# Designing a minibinder against FabI

Our target is FabI, the enoyl-[acyl-carrier-protein] reductase [NADH] from Pseudomonadota.

Target sequence: MLTPLPVKASKLLHDISSYSFVAMAKACRSMLNPGSALLTLSYLGAERAIPNYNVMGLAKASLEANVRYMANAMGPEGVRVNAISAGPIRTLAASGIKDFRKMLAHCEAVTPIRRTVTIEDVGNSAAFLCSDLSAGISGEVVHVDGGFSIAAMNELELK

Starting minibinder: DKEPNYIIIEFSGEGIEISPNLKRDPKAIKSVIEVFEELMEMAKEAGDEENYNILKKSKEDFVKRFGDSQ

None of these binders has been made or tested, so every structure and binding outcome is computed rather than measured.

## K23S

With K23S, predicted binding comes out weaker than for the parent, our best design so far. The binder's Lys23 sits in a loop, hydrogen bonding to the backbone of target Ser30 and resting against target Met31. Serine keeps the Met31 contact but loses the hydrogen bond, probably because it cannot reach that far. We keep lysine.

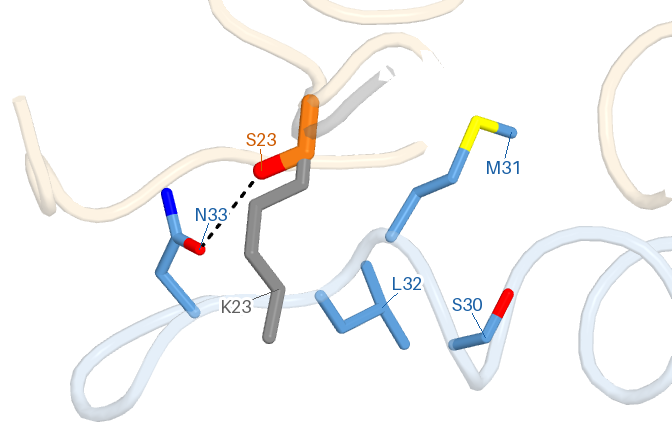
K23S, with the old side chain in gray, the new one in orange, and target Ser30, Met31, Leu32 and Asn33 in blue. Here and below, any dashes link polar atoms that lie close in one sampled model; a bond that most other predictions lack is treated as absent in the text.

## I9F, A28S, V32I and N51T

Applied together, I9F, A28S, V32I and N51T are predicted to be highly detrimental to binding. No reliable complex emerges, so we look to the parent for clues. Ile9, on its first strand, fits against target Phe21, Met24 and Thr40, while Val32, on its first helix, meets target Met24, Ala27 and Cys28. Enlarging both could crowd this patch, though we cannot single out any substitution.

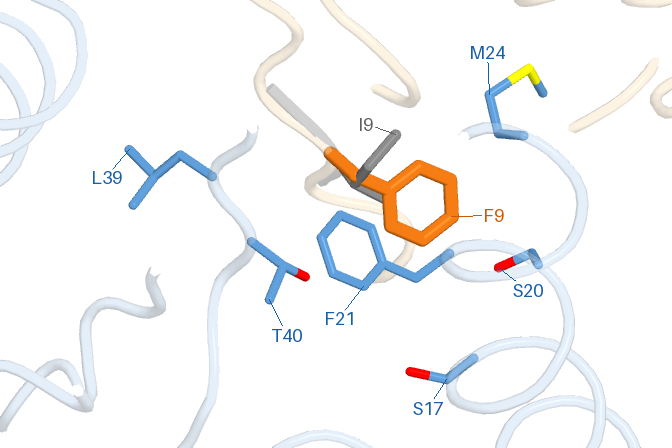
I9F among target residues including Phe21, Met24 and Thr40.

## A28G and F36Y

Were the binder to take on A28G and F36Y, the expected result would be essentially no change in binding. Both lie in the first helix. Ala28 leans on target Met31, whereas glycine only brushes target Ala27, Ser30 and Met31. Tyr36 preserves phenylalanine's contact with target Met24, and binder Phe11 picks up target Ser17. Small gains and losses may cancel, and the parent stays.

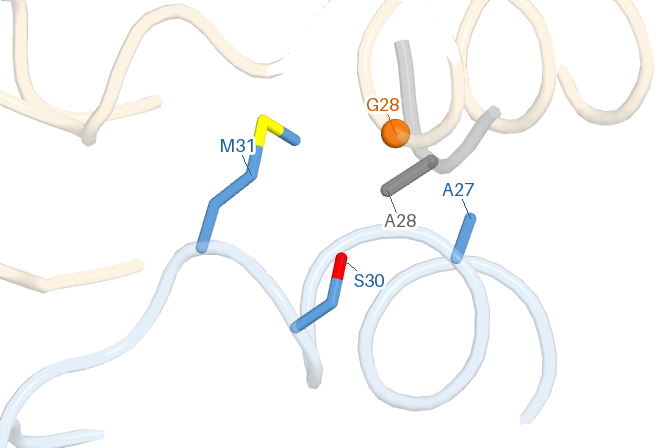
A28G beside target Ala27, Ser30 and Met31.

## I8V and V35A

Now the binder is changed by I8V and V35A, and what follows is a large predicted impairment of binding. On the strand, Val8 holds target Leu39 but loses Cys130. On the helix, Ala35 holds target Met24 but loses Ala23. Binder Val32 also lets go of target Met24, although Phe11 gains target Ser17. Trimming both side chains plausibly leaves too little hydrophobic surface buried.

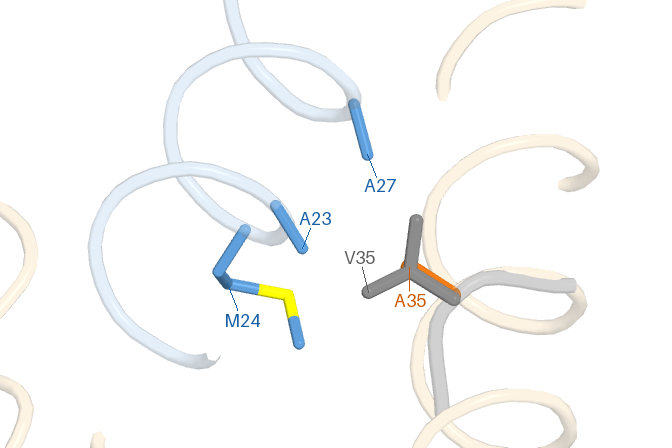
V35A with target Ala23, Met24 and Ala27.

## A28V

The A28V variant is a weaker predicted binder than the parent. Locally, valine touches more, adding target Cys28 to Met31, and binder Tyr6 gains target Ala37. But binder Asn5 loses target Leu32 and a hydrogen bond to Ser36, and binder Ile16 leaves target Met24. The branched side chain may disturb how the helix sits on the target.

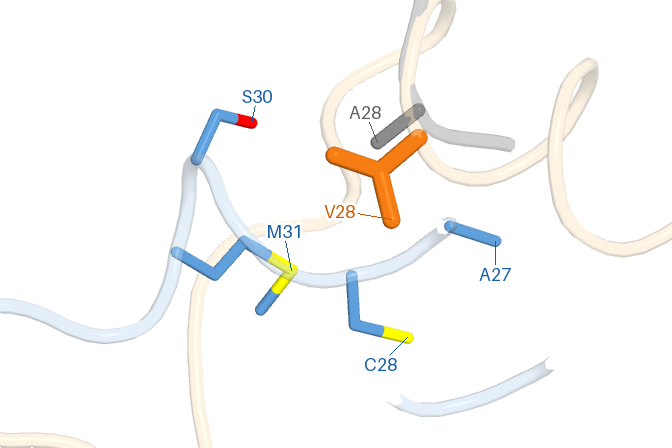
A28V near target Cys28 and Met31, with the old binder laid onto the new pose.

## I29V

With I29V, modelled binding comes out weaker than for the parent. This helix position only grazes target Met31 with either side chain, so the contacts do not explain the loss.

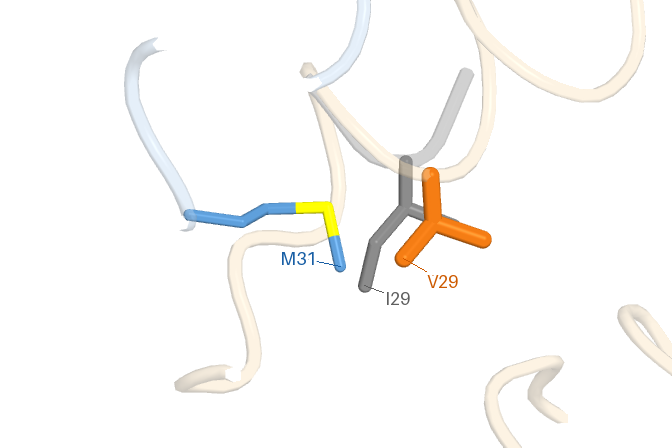
I29V next to target Met31.

## E3P, S12V, I16A and D25N

Applied to this binder, E3P, S12V, I16A and D25N are predicted to be severely detrimental to binding. The variant finds no trustworthy placement. In the parent, Glu3's backbone hydrogen bonds to target Asn33, Ser12 meets target Ile119, Ile16 meets target Met24, and Asp25 hydrogen bonds to target Ser30. Proline constrains the backbone and alanine removes hydrophobic bulk, but either is only a possible cause.

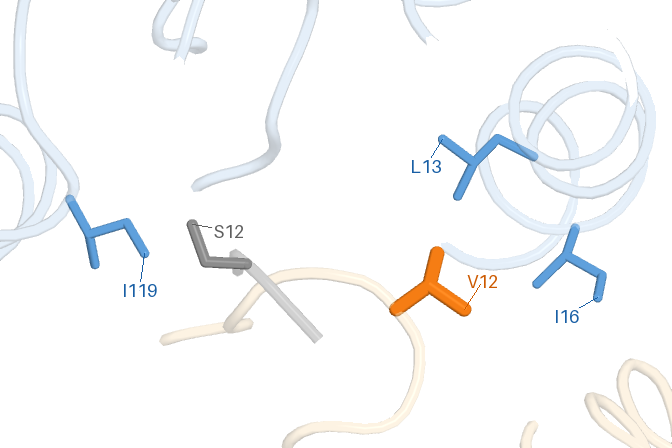
S12V near target Leu13, Ile16 and Ile119, with the variant laid onto the earlier design's pose.

## E3K, N5D, I9K and D25T

Were the binder to take on E3K, N5D, I9K and D25T, we would expect a major loss of binding. Again, no dependable complex forms. Lys9 would put a charge against hydrophobic target Phe21 and Met24. Asp5, meanwhile, lacks the amide group through which Asn5 donates a hydrogen bond to the backbone of target Met31. Both are reasonable suspects, and neither is isolated here.

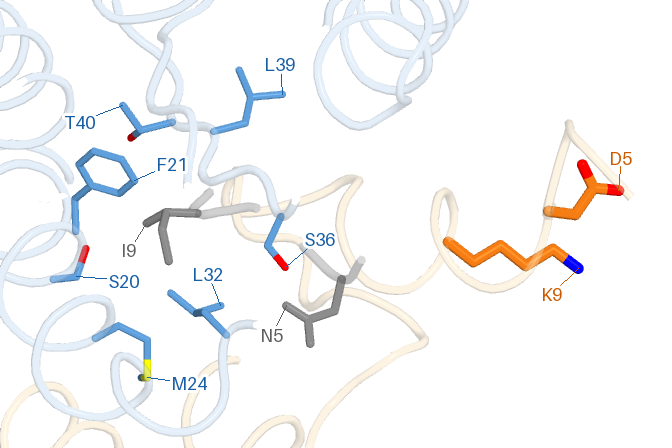
I9K and N5D near target Phe21, Met24, Leu32 and Ser36, with the variant laid onto the earlier design's pose.

## M42L

The binder is changed by M42L, and predicted binding is impaired. Met42, on the first helix, lies against target Asp15 and Tyr19. Leucine gives up both and touches target Ile16 instead. It is still hydrophobic, so the difference may be shape, with methionine's long, flexible chain better able to follow the tyrosine ring.

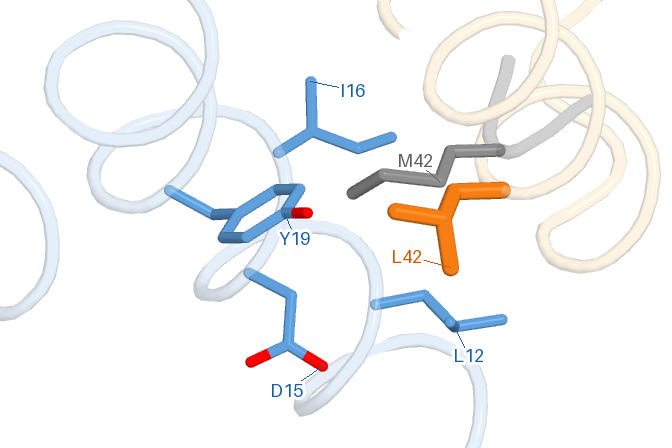
M42L with target Leu12, Asp15, Ile16 and Tyr19.

## L39V and M42F

The variant carrying L39V and M42F is modelled as a weaker binder than the parent. Val39 retains target Ser20 but loses Tyr19, while Phe42 retains target Tyr19 and trades Asp15 for Ile16. Elsewhere, despite new contacts with target Ser20 and Ser36, the binder's opening loop loses target Gly35 and hydrogen bonds to Met31 and Asn33. Reshaping this helix face seems to have distant costs.

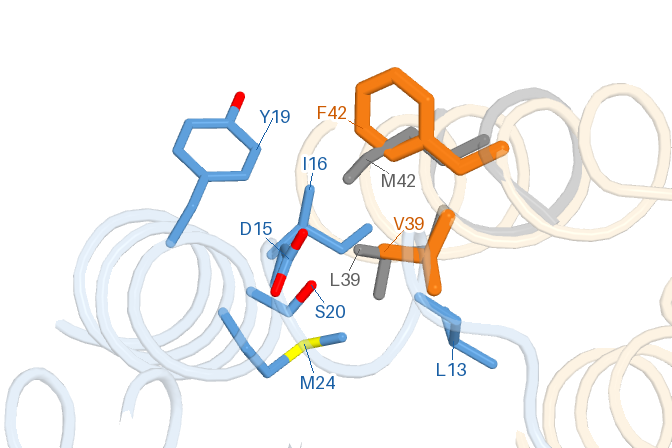
M42F and L39V facing target Asp15, Ile16, Tyr19 and Ser20.

## I7Y

With I7Y, computed binding comes out far weaker than for the parent. Binder Ile7 pairs its backbone with target Ala37 and Leu39, as in a beta sheet, and tucks its side chain among target Cys28, Leu32 and Leu38. With tyrosine, no convincing bound structure remains. The likely reading is that this pocket cannot house a large ring with a polar tip.

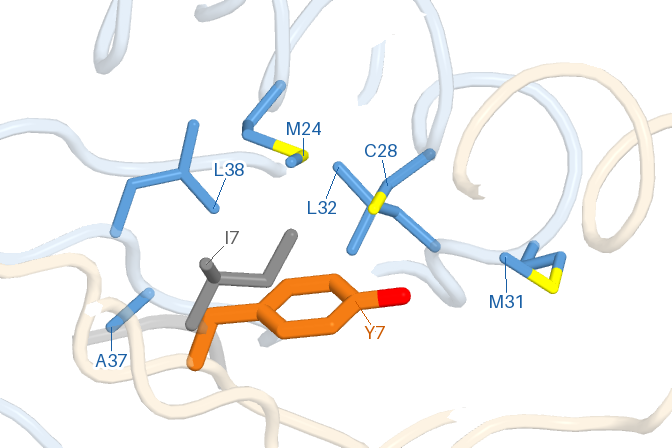
I7Y among target residues including Cys28, Leu32 and Leu38.

## I7V and R24M

Applied together, I7V and R24M are predicted to be beneficial for binding. Val7 loses target Cys28 but keeps Leu32, Leu38 and the backbone pairing. In the binder's loop, Arg24 has no lasting partner, whereas methionine settles against target Met31, a good hydrophobic match.

The binder also shifts, bringing Tyr6 to target Ala37, Ile9 to target Leu38 and Phe11 to target Ser20. Its Asn5 and Ile16 lose the same contacts as with A28V, so those losses alone need not be decisive. We cannot divide the credit, and both substitutions enter the new parent.

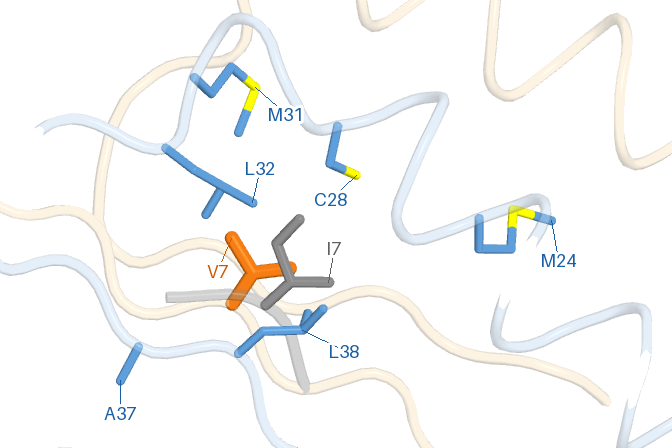
I7V with target Cys28, Leu32, Ala37 and Leu38.

## I9W and F11N

Were this parent to take on I9W and F11N, the predicted result would be a loss of binding. Trp9 hydrogen bonds to target Ser20, and Asn11 to target Ser17 and Lys60. Yet both strand positions lose their backbone pairing with target Leu41, position 9 leaves target Leu38, and position 11 leaves target Phe21. The new polar contacts apparently cannot repay the lost pairing and packing, so we keep the parent.

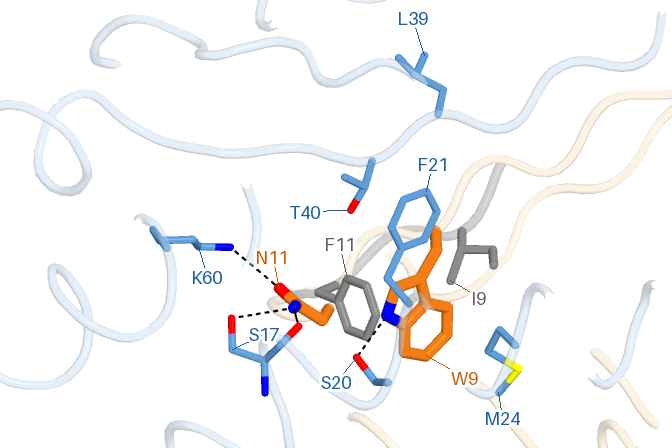
I9W and F11N with target Ser17, Ser20, Phe21 and Lys60.

## D25K

The binder is changed by D25K, and what follows is enhanced predicted binding. Asp25 hydrogen bonds from its loop to target Ser30, which lysine merely skims. The gains appear elsewhere: binder Asn5 hydrogen bonds to target Ser36 and the Asn33 backbone, and Val7 reaches target Met31. Perhaps lysine lets the neighboring interface settle more closely. We carry it forward.

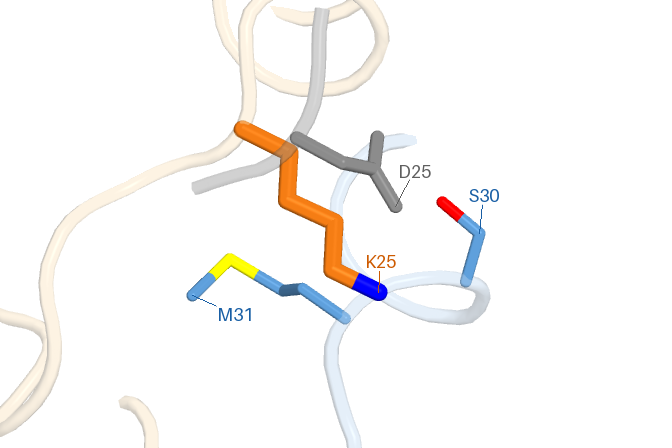
D25K beside target Ser30 and Met31.

## F11I, S19K, S31D and E37D

The variant with F11I, S19K, S31D and E37D is a stronger predicted binder than the parent. Ile11 drops target Ser20 but keeps Phe21 and the backbone pairing with Leu41. Nearby, binder Ile8 gains target Leu41 and Ile9 gains target Ala25. Binder position 31 still meets target Ala27, and positions 19 and 37 have no persistent target contact. Isoleucine favors strands and may seat this one better, though its effect is not isolated. All four are carried forward.

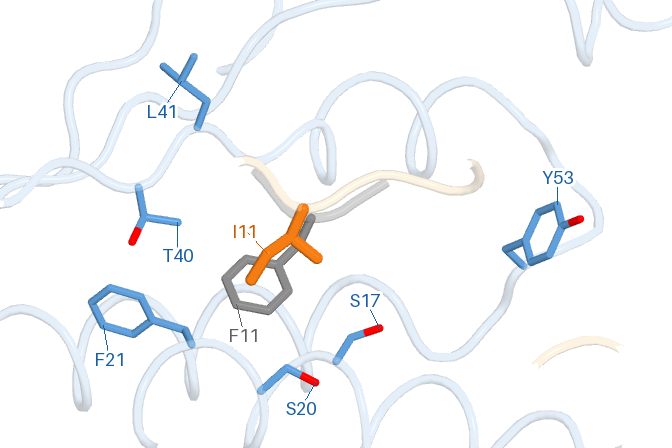
F11I with target Ser20, Phe21 and Leu41.

## Y6L and D31V

With Y6L and D31V, predicted binding comes out far weaker than for the parent. The binder can no longer be placed reliably. Leucine removes the strand's aromatic ring from target Ala37 and Cys130, and valine puts a branched hydrophobic side chain in the helix opposite target Ala27. Either could be responsible.

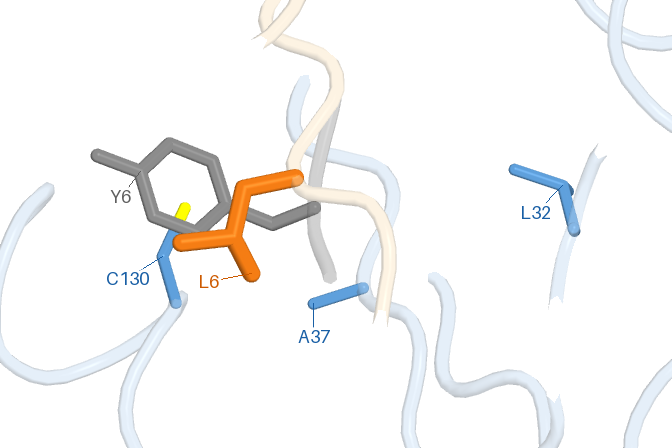
Y6L near target Leu32, Ala37 and Cys130.

## Y6G, I9M, K25R and E38M

Applied to this binder, Y6G, I9M, K25R and E38M are predicted to be strongly detrimental to binding. No credible complex results. Glycine removes Tyr6's ring and may loosen the strand, Met9 alters a closely fitted side chain, and Met38 cannot reproduce Glu38's hydrogen bond to target Tyr19. These costs may add up, and the parent stays.

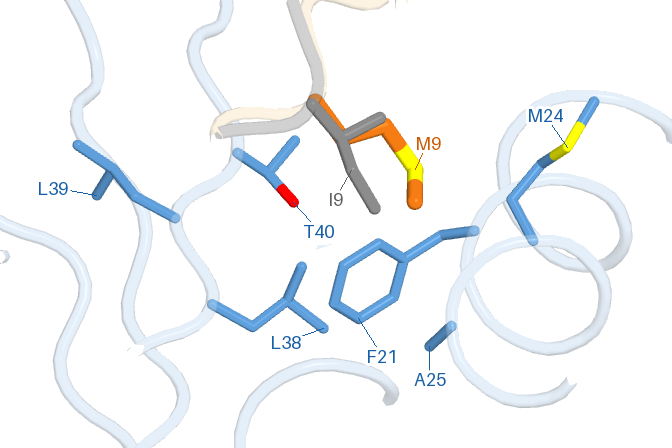
I9M among target residues including Met24, Ala25 and Leu38.

## The final design and what FabI wants

The best design carries I7V, F11I, S19K, R24M, D25K, S31D and E37D. It is predicted to bind far better than the start, with a confidently modelled interface.

Final sequence: DKEPNYVIIEISGEGIEIKPNLKMKPKAIKDVIEVFDELMEMAKEAGDEENYNILKKSKEDFVKRFGDSQ

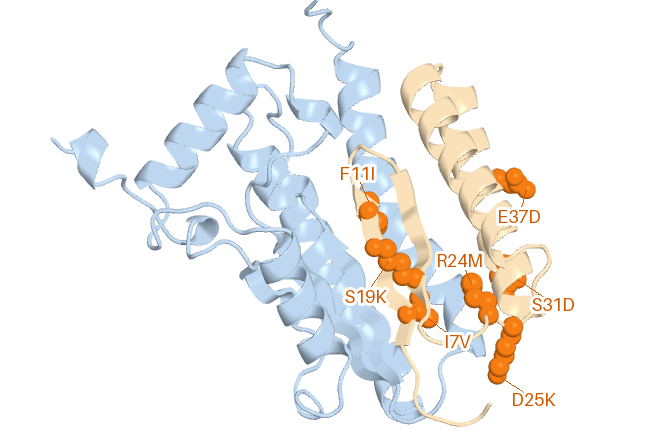
The whole final complex, with the target pale blue, the binder pale orange and side chains that differ from the start as orange spheres.

The predictions favor a binder strand paired with the backbone of target Ala37, Leu39 and Leu41, led in by the hydrogen bonds of binder Asn5. That strand does best with compact, branched hydrophobic side chains: Val7 against target Leu32 and Leu38, Ile8 against Leu39 and Cys130, Ile9 against Met24 and Ala25, and Ile11 against Phe21. Binder Tyr6 looks worth keeping, though it is only replaced alongside other substitutions.

They also favor a helix with a hydrophobic face. A small Ala28 meets target Met31, while Val32, Val35 and Phe36 cover target Met24. Leu39 and Met42 flank target Tyr19, to which Glu38 hydrogen bonds. In the binder's loop, the long side chains of Met24 and Lys25 finish against target Met31, and lysine is preferred to serine at position 23.

The predictions argue against tyrosine at binder position 7, valine at 28 or 29, and leucine at 42. Less certainly, since the evidence comes from combined substitutions, they disfavor aromatic or charged residues at 9, shrinking 8 and 35 together, and trading the strand's packing and backbone pairing for side-chain hydrogen bonds.